Nanobody substitutions against signal recognition particle 19 kDa protein

The target is signal recognition particle 19 kDa protein from Methanomicrobiales: MAAGECIIYPCYFNAAYSRAEGRRVPRSIGVKAPVLTDLERALKKSGIPFRAEDKHHPAHWTRREGRLVVEWKEKKELLIRKVAQRLEARK

The starting nanobody, numbered sequentially along the chain like the target: QVQLVESGGGLVQTGDSLRLSCAASGRTSSINLMGWFRQAPGKERELVAAIDWSDGDPYYADFAKGRFTISRDNAKNMLYLRMSSLKPEDTAVYYCAASVSKTFNLDASNFAYWGQGTQVTVSS

Predicted starting complex, target first:
């Protein structure tokens, strides 16, 4: 993974998951059953460069949900917040 | 290699419409994004609109929203830009561009292939 990149997974945003299951946002701002394409669209609309990879979060290896490698130079938590806001707005 | 050929530019009056076309040939199966950029004299090349080649979703610069429509004919490898309500500030050379990068990025640096450009001039 190159410098200036970070990885995000759909489970980060799943309101039905515990933090041990991979959730990284408060349940109140999480969404139901997020999929990789939801994250992709959030990044595209935000103008944030990314690529998709067919790899899985360690907590959910049997789900094959994929992940995004995002070109991001700020703190990862800021990226997670931005994506969460876009996912919520698309409700 | 991908080759791009634009057509449809010309001289028009303020308020007119114009449709640009771009024919893509060569290794077109590797294309992930296509778009239109423009460059006015003394200015940097700027995005007008792009389309995700996998699903057809369009993306527009703010100045283009509501006035321009990007579209494609996937079977013919054609990209189109319909420009309406043209203004003198739309005067520029318009370029068709294609990206074969797996990274989704609308910056001009992400596009490896470019046409020769077609001039659009909008008179007042």
């Amino acid at each position: 993974m190159a410098a200036g990149e970070c990885i995000i997974y759909p489970c980060y945003f799943n309101a039905a998951y515990s933090r041990a299951e991979g959730r990284r946002v408060p349940r109140s701002i999480g969404v139901k059953a997020p999929v990789l394409t939801d994250l992709e669209r959030a990044l595209k609309k935000s103008g944030i460069p990314f690529r998709a990879e067919d790899k899985h979060h360690p907590a959910h290896w049997t789900r094959r949900e994929g992940r995004l490698v995002v070109e991001w130079k700020e703190k990862k938590e800021l990226l997670i917040r931005k994506v969460a806001q876009r996912l919520e707005a698309r409700k | 290699q991908v080759q791009l050929v634009e057509s449809g530019g010309g001289l028009v009056q303020t308020g007119d419409s114009l449709r640009l076309s771009c024919a893509a040939s060569g290794r077109t199966s590797s294309i992930n994004l296509m778009g239109w950029f423009r460059q006015a004299p003394g200015k940097e090349r700027e995005l007008v609109a792009a389309i995700d080649w996998s699903d057809g979703d369009p993306y527009y610069a703010d100045f283009a929203k509501g006035r321009f429509t990007i579209s494609r004919d996937n079977a013919k490898n054609m990209l189109y830009l319909r420009m309406s309500s043209l203004k003198p500030e739309d005067t520029a050379v318009y370029y068709c561009a294609a990206s074969v990068s797996k990274t989704f990025n609308l910056d001009a640096s992400n596009f490896a292939y470019w046409g020769q450009g077609t001039q659009v001039t909008v008179s007042s």

All structures and outcomes here are model predictions rather than experimental results.

1. F104W is predicted to boost binding. The binder's Phe104, in CDR3, rests against target Lys44 and Phe50 and forms a backbone-to-backbone hydrogen bond with Phe50. Tryptophan keeps all of this and also reaches target Gly47. Its larger ring probably covers more of this patch, where glycine leaves room for a flat side chain. This candidate becomes the parent sequence.

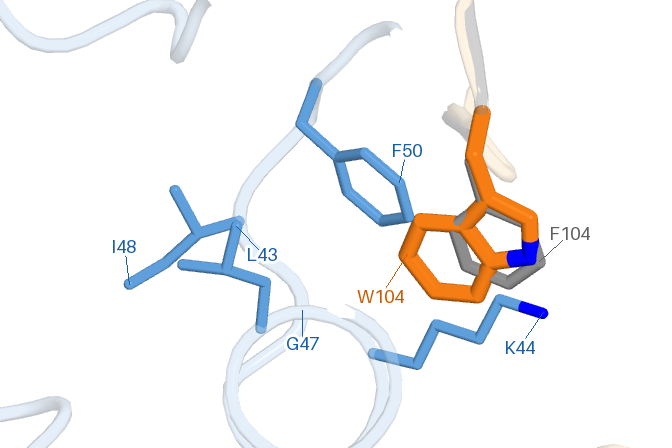
F104W near target Leu43, Lys44, Gly47, Ile48 and Phe50, with the old side chain gray, the new one orange and target residues blue. Dashes in these pictures mark polar contacts in a single prediction; the discussion ignores those that don't recur across predictions.

2. D57L leaves predicted affinity about the same. Neither aspartate nor leucine at this CDR2 position holds a steady contact with the target. The binder's Asp55 gains a salt bridge to target Lys44, but with no net benefit, so the substitution is not kept.

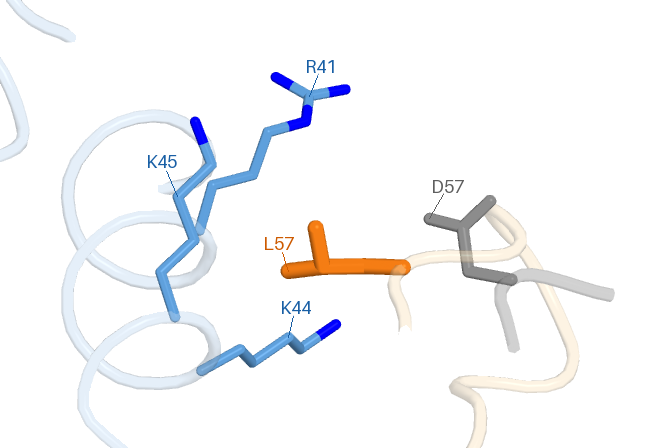
D57L with target Arg41, Lys44 and Lys45.

3. The calculation is indifferent to T103I. The binder's Thr103, in CDR3, only grazes target Pro49, Phe50, Arg51 and Glu71, and isoleucine brushes just Phe50 and Arg51. The threonine hydroxyl therefore seems dispensable, but the parent sequence stays as it is.

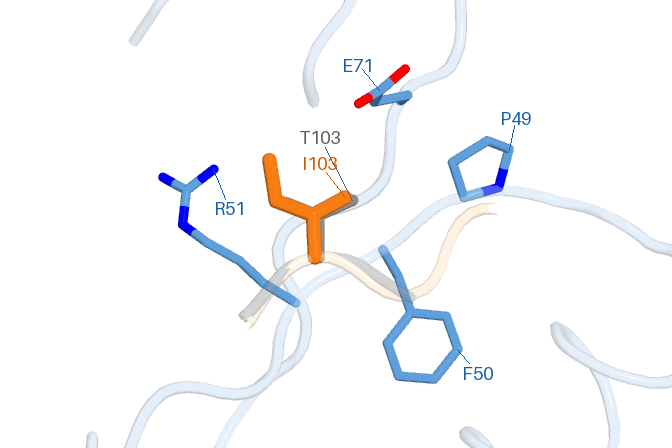
T103I beside target Pro49, Phe50, Arg51 and Glu71.

4. Y59K+N105M is expected to reduce affinity sharply. In the parent sequence, Tyr59 of CDR2 lies against target Lys44 and Asn105 of CDR3 against target Pro49, whereas the candidate cannot be placed on the target with confidence. A lysine beside Lys44 could be repelled, but the two substitutions arrive together and neither can be singled out. Both are dropped.

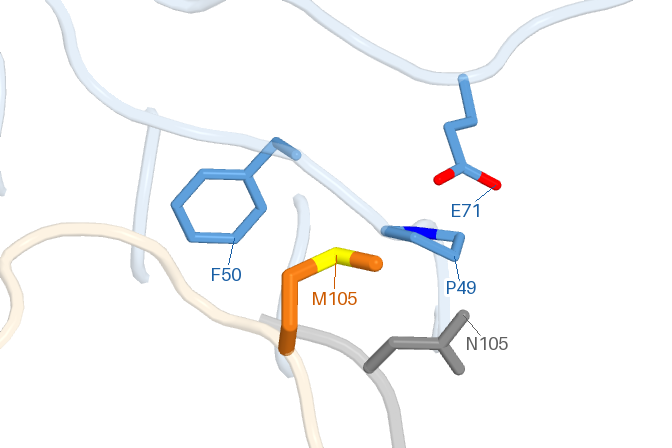
N105M with target Pro49, Phe50 and Glu71.

5. T103P is strongly disfavored by the calculation. Threonine's light contacts give way to a complex with no reliable arrangement. Proline restricts the backbone, and here it directly precedes the binder's Trp104, so it may distort the stretch that hydrogen-bonds to target Phe50. Thr103 stays.

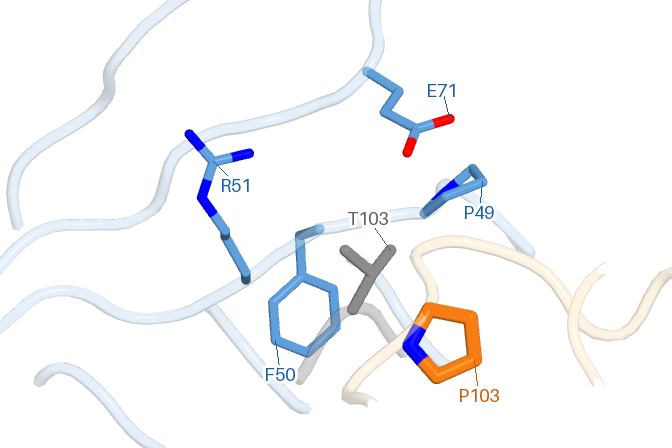
T103P laid onto the parent's pose, near target Pro49, Phe50, Arg51 and Glu71.

6. With K102R, predicted binding is essentially unchanged. The binder's Lys102 in CDR3 skims target Phe50 and Arg51, and arginine puts its positive charge close to that of Arg51. Exchanging one basic side chain for another offers no obvious advantage beside a basic neighbor, and lysine is retained.

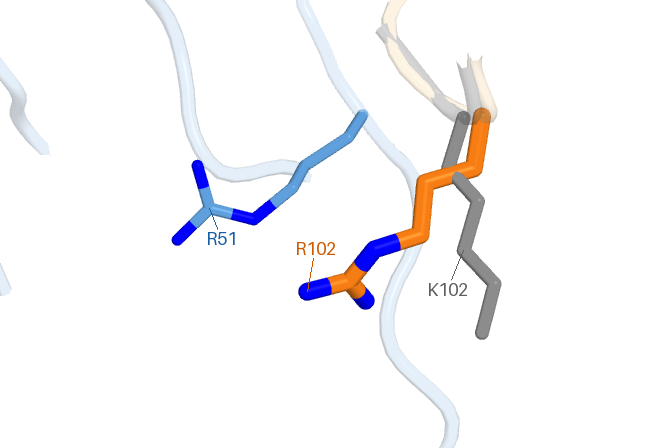
K102R next to target Arg51.

7. T103M is predicted to diminish binding. Methionine presses against target Pro49, Phe50, Arg51 and Glu71, which threonine hardly reaches, but the binder's Tyr59 loses its contact with target Lys44. The longer side chain may shift the nanobody, gaining contact in one place at a cost in another. The candidate is set aside.

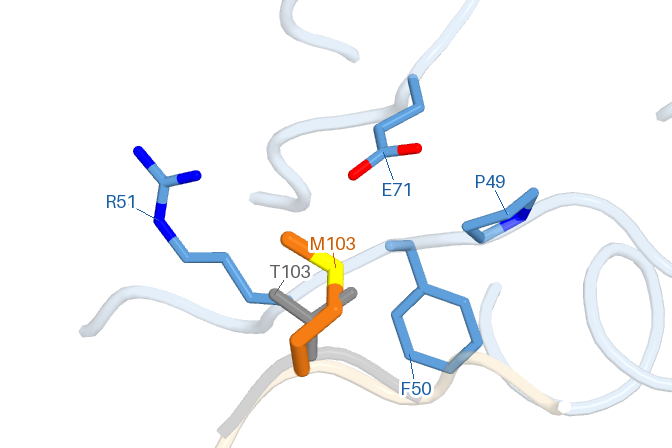
T103M among target Pro49, Phe50, Arg51 and Glu71.

8. A large drop in affinity is expected for W104E. The binder's tryptophan covers target Lys44, Gly47 and Phe50, and with glutamate no dependable binding mode emerges. An acid could in principle pair with Lys44, but this site appears to need a broad ring far more than a complementary charge. Trp104 is kept.

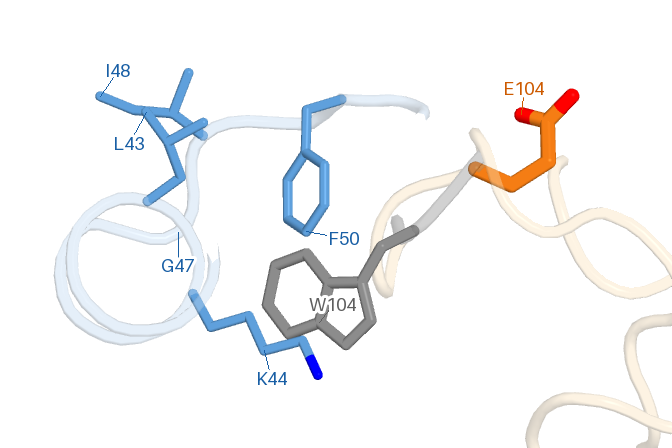
W104E laid onto the parent's pose, near target Leu43, Lys44, Gly47, Ile48 and Phe50.

9. The calculation disfavors T103L. Leucine settles against target Phe50 alone, replacing threonine's glancing contacts, which does not by itself explain the loss. Threonine and isoleucine both branch at the beta carbon, while leucine, methionine and proline do not, so that shape may help hold the loop in a suitable conformation. The parent sequence is unchanged.

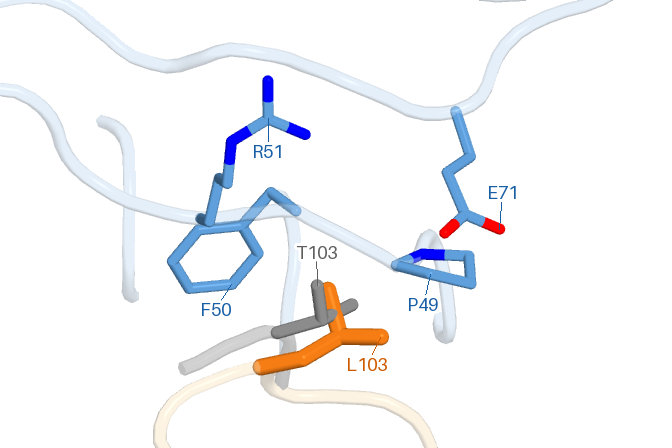
T103L with target Pro49, Phe50, Arg51 and Glu71.

10. W104Y is expected to reduce affinity. Tyrosine preserves the packing with target Lys44 and Phe50 and the backbone hydrogen bond, but misses Gly47, just as phenylalanine does. Elsewhere in the binder, Asp57 gains a salt bridge to Lys44 while Tyr59 loses contact with it. A single ring seems too small to cover the patch, so tryptophan stays.

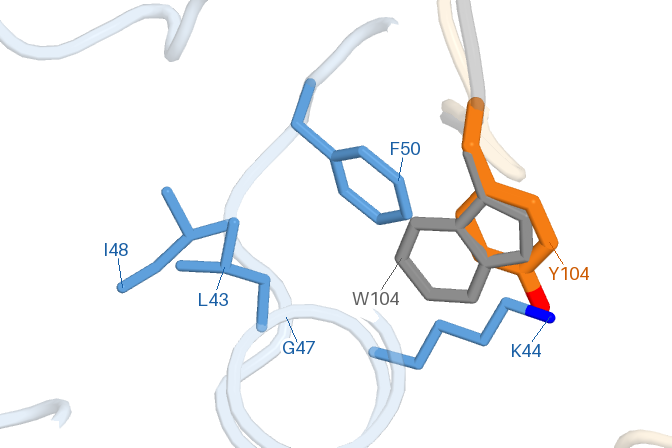
W104Y beside target Leu43, Lys44, Gly47, Ile48 and Phe50.

11. N105K is expected to enhance affinity. The binder's Asn105 sits against target Pro49. Lysine maintains that contact and extends to target Glu71, packing against it and forming a salt bridge. The likely advantage is a chain long enough to lie along the proline and still deliver a positive charge to the acid. The parent sequence now carries F104W+N105K.

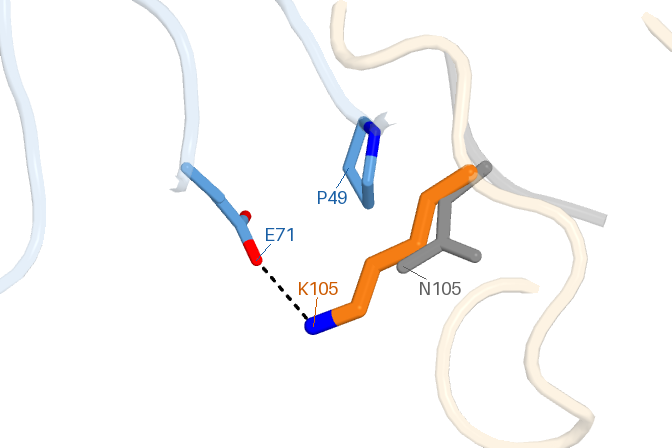
N105K with target Pro49 and Glu71.

12. T103I, now alongside Lys105, again makes no real difference to predicted binding. Threonine and isoleucine both make only faint contact with target Phe50, Arg51 and Glu71. This fits the idea that shape matters more than polarity at binder position 103. Threonine remains.

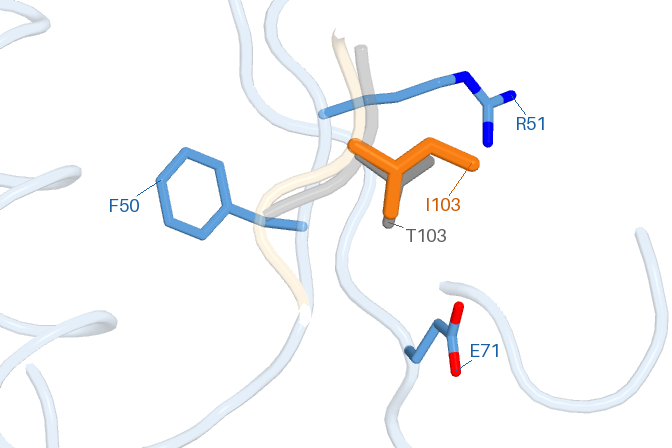
T103I near target Phe50, Arg51 and Glu71.

13. Y59E is predicted to diminish binding greatly. The binder's Tyr59 leans on target Lys44, and with glutamate in its place the nanobody has no well-defined position on the target. Since a charge opposite to that of Lys44 cannot stand in for tyrosine, the ring's packing is probably what counts. The substitution is discarded.

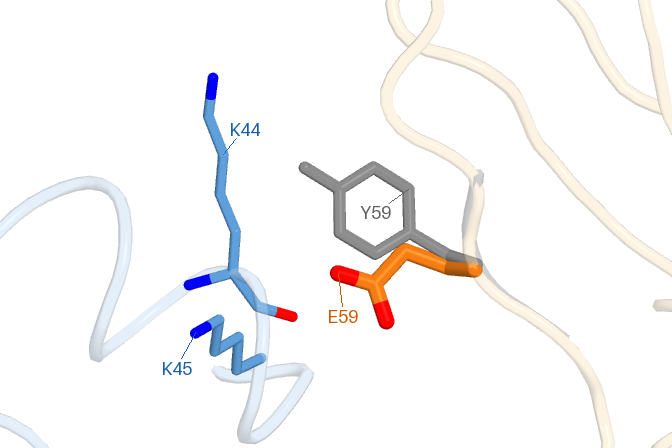
Y59E laid onto the parent's pose, near target Lys44 and Lys45.

14. D52T+D57L is favored by the calculation. In CDR2, Asp52 gives up its salt bridge to target Lys44, and threonine packs against that lysine instead. Leu57 lies across target Arg41, Lys44 and Lys45, where Asp57 has no lasting contact. The binder's Asp55 takes over the salt bridge, and its Tyr59 moves from Lys44 to target Gly47. Lysine and arginine have long hydrocarbon stems, which plausibly suit leucine as long as an acid still meets the charged tip of Lys44. D57L alone is neutral in an earlier parent sequence and D52T is not tried alone, so the credit goes to the pair. Both are carried forward.

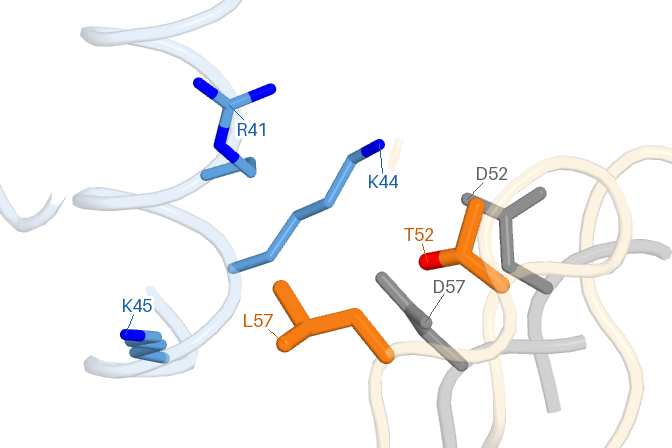
D52T+D57L with target Arg41, Lys44 and Lys45.

15. Predicted binding is diminished by L106I. Leucine and isoleucine at this CDR3 position both just brush target Gly47, so the contacts do not account for the result. The different branching might affect how the loop packs within the nanobody. Leu106 is retained.

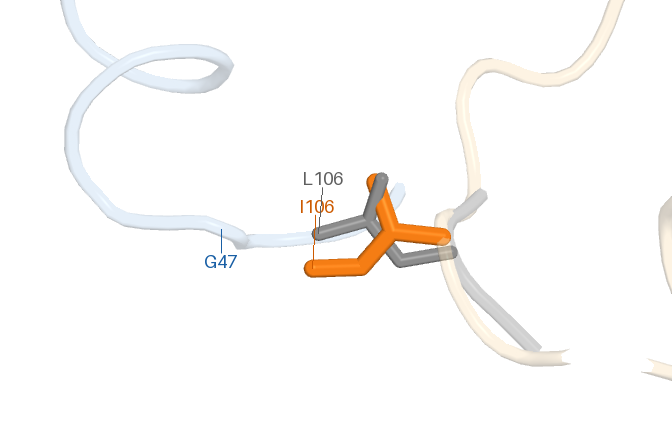
L106I beside target Gly47.

16. The calculation heavily disfavors Y59P. The binder's Tyr59 rests on target Gly47, whereas proline makes no consistent contact and the interface rearranges around it. Binder Pro58 now meets target Lys44 and Lys45, and binder Tyr60 meets Gly47, but Asp55 loses its salt bridge and Leu57 leaves both lysines. As with the other replacements here, removing the ring seems to unsettle CDR2, and proline may also strain the backbone. Tyr59 stays.

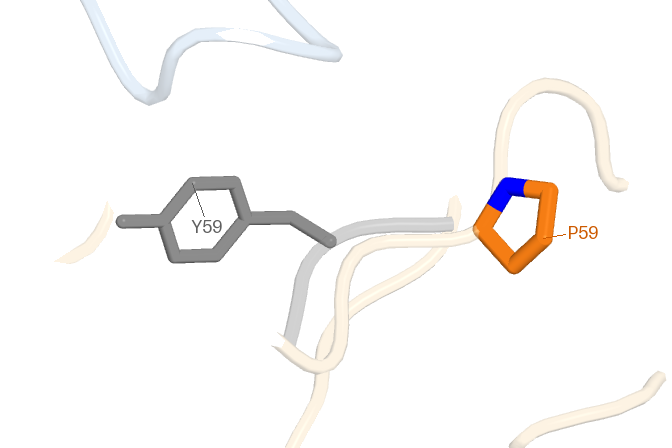
Y59P with the old binder laid onto the new pose and no target residue close enough to be drawn.

17. T52P+L106G is expected to reduce affinity severely. In the parent sequence, Thr52 contacts target Lys44 and Leu106 lightly touches target Gly47, while the candidate yields no trustworthy complex. Proline could bend CDR2 and glycine could loosen CDR3, but their effects cannot be separated. Neither is adopted.

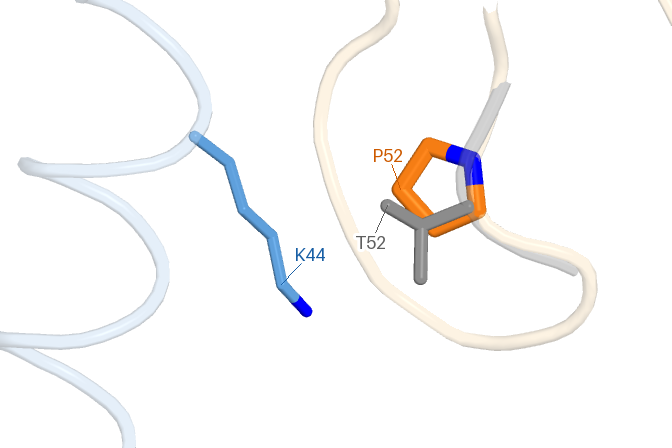
T52P laid onto the parent's pose, near target Lys44.

The best design is candidate 14, which carries D52T+D57L+F104W+N105K. It has a confidently modelled interface and is predicted to bind far better than the starting nanobody: QVQLVESGGGLVQTGDSLRLSCAASGRTSSINLMGWFRQAPGKERELVAAITWSDGLPYYADFAKGRFTISRDNAKNMLYLRMSSLKPEDTAVYYCAASVSKTWKLDASNFAYWGQGTQVTVSS

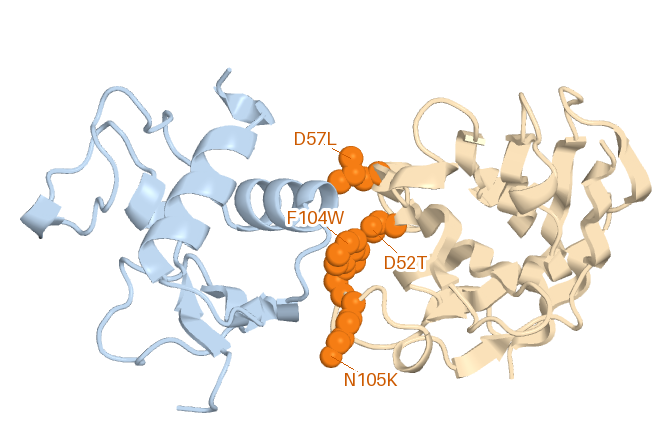
The whole final complex, with the target pale blue, the binder pale orange and side chains that differ from the start as orange spheres.

The predictions favor a binder that surrounds the target's helical Lys44 and follows the adjoining loop to the strand at Phe50. In CDR3, they favor tryptophan at 104, which in the final model covers target Lys44, Gly47, Ile48 and Phe50 and hydrogen-bonds to the Phe50 backbone. Lysine at 105 adds packing against target Pro49 and a salt bridge to Glu71. In CDR2, the preferred arrangement pairs Thr52 with Leu57 to pack against the basic helix, with Asp55 meeting the charge of target Lys44 and the Tyr59 ring lying on target Gly47.

At the edge of the interface, binder position 102 accepts lysine or arginine, 103 does best with beta-branched threonine or isoleucine, and 106 prefers leucine to isoleucine. The predictions argue against a smaller ring at 104, proline at 59 or 103, and methionine or leucine at 103. They also argue against trading the aromatic residues at 59 and 104 for acids, even though the nearby target surface is positively charged.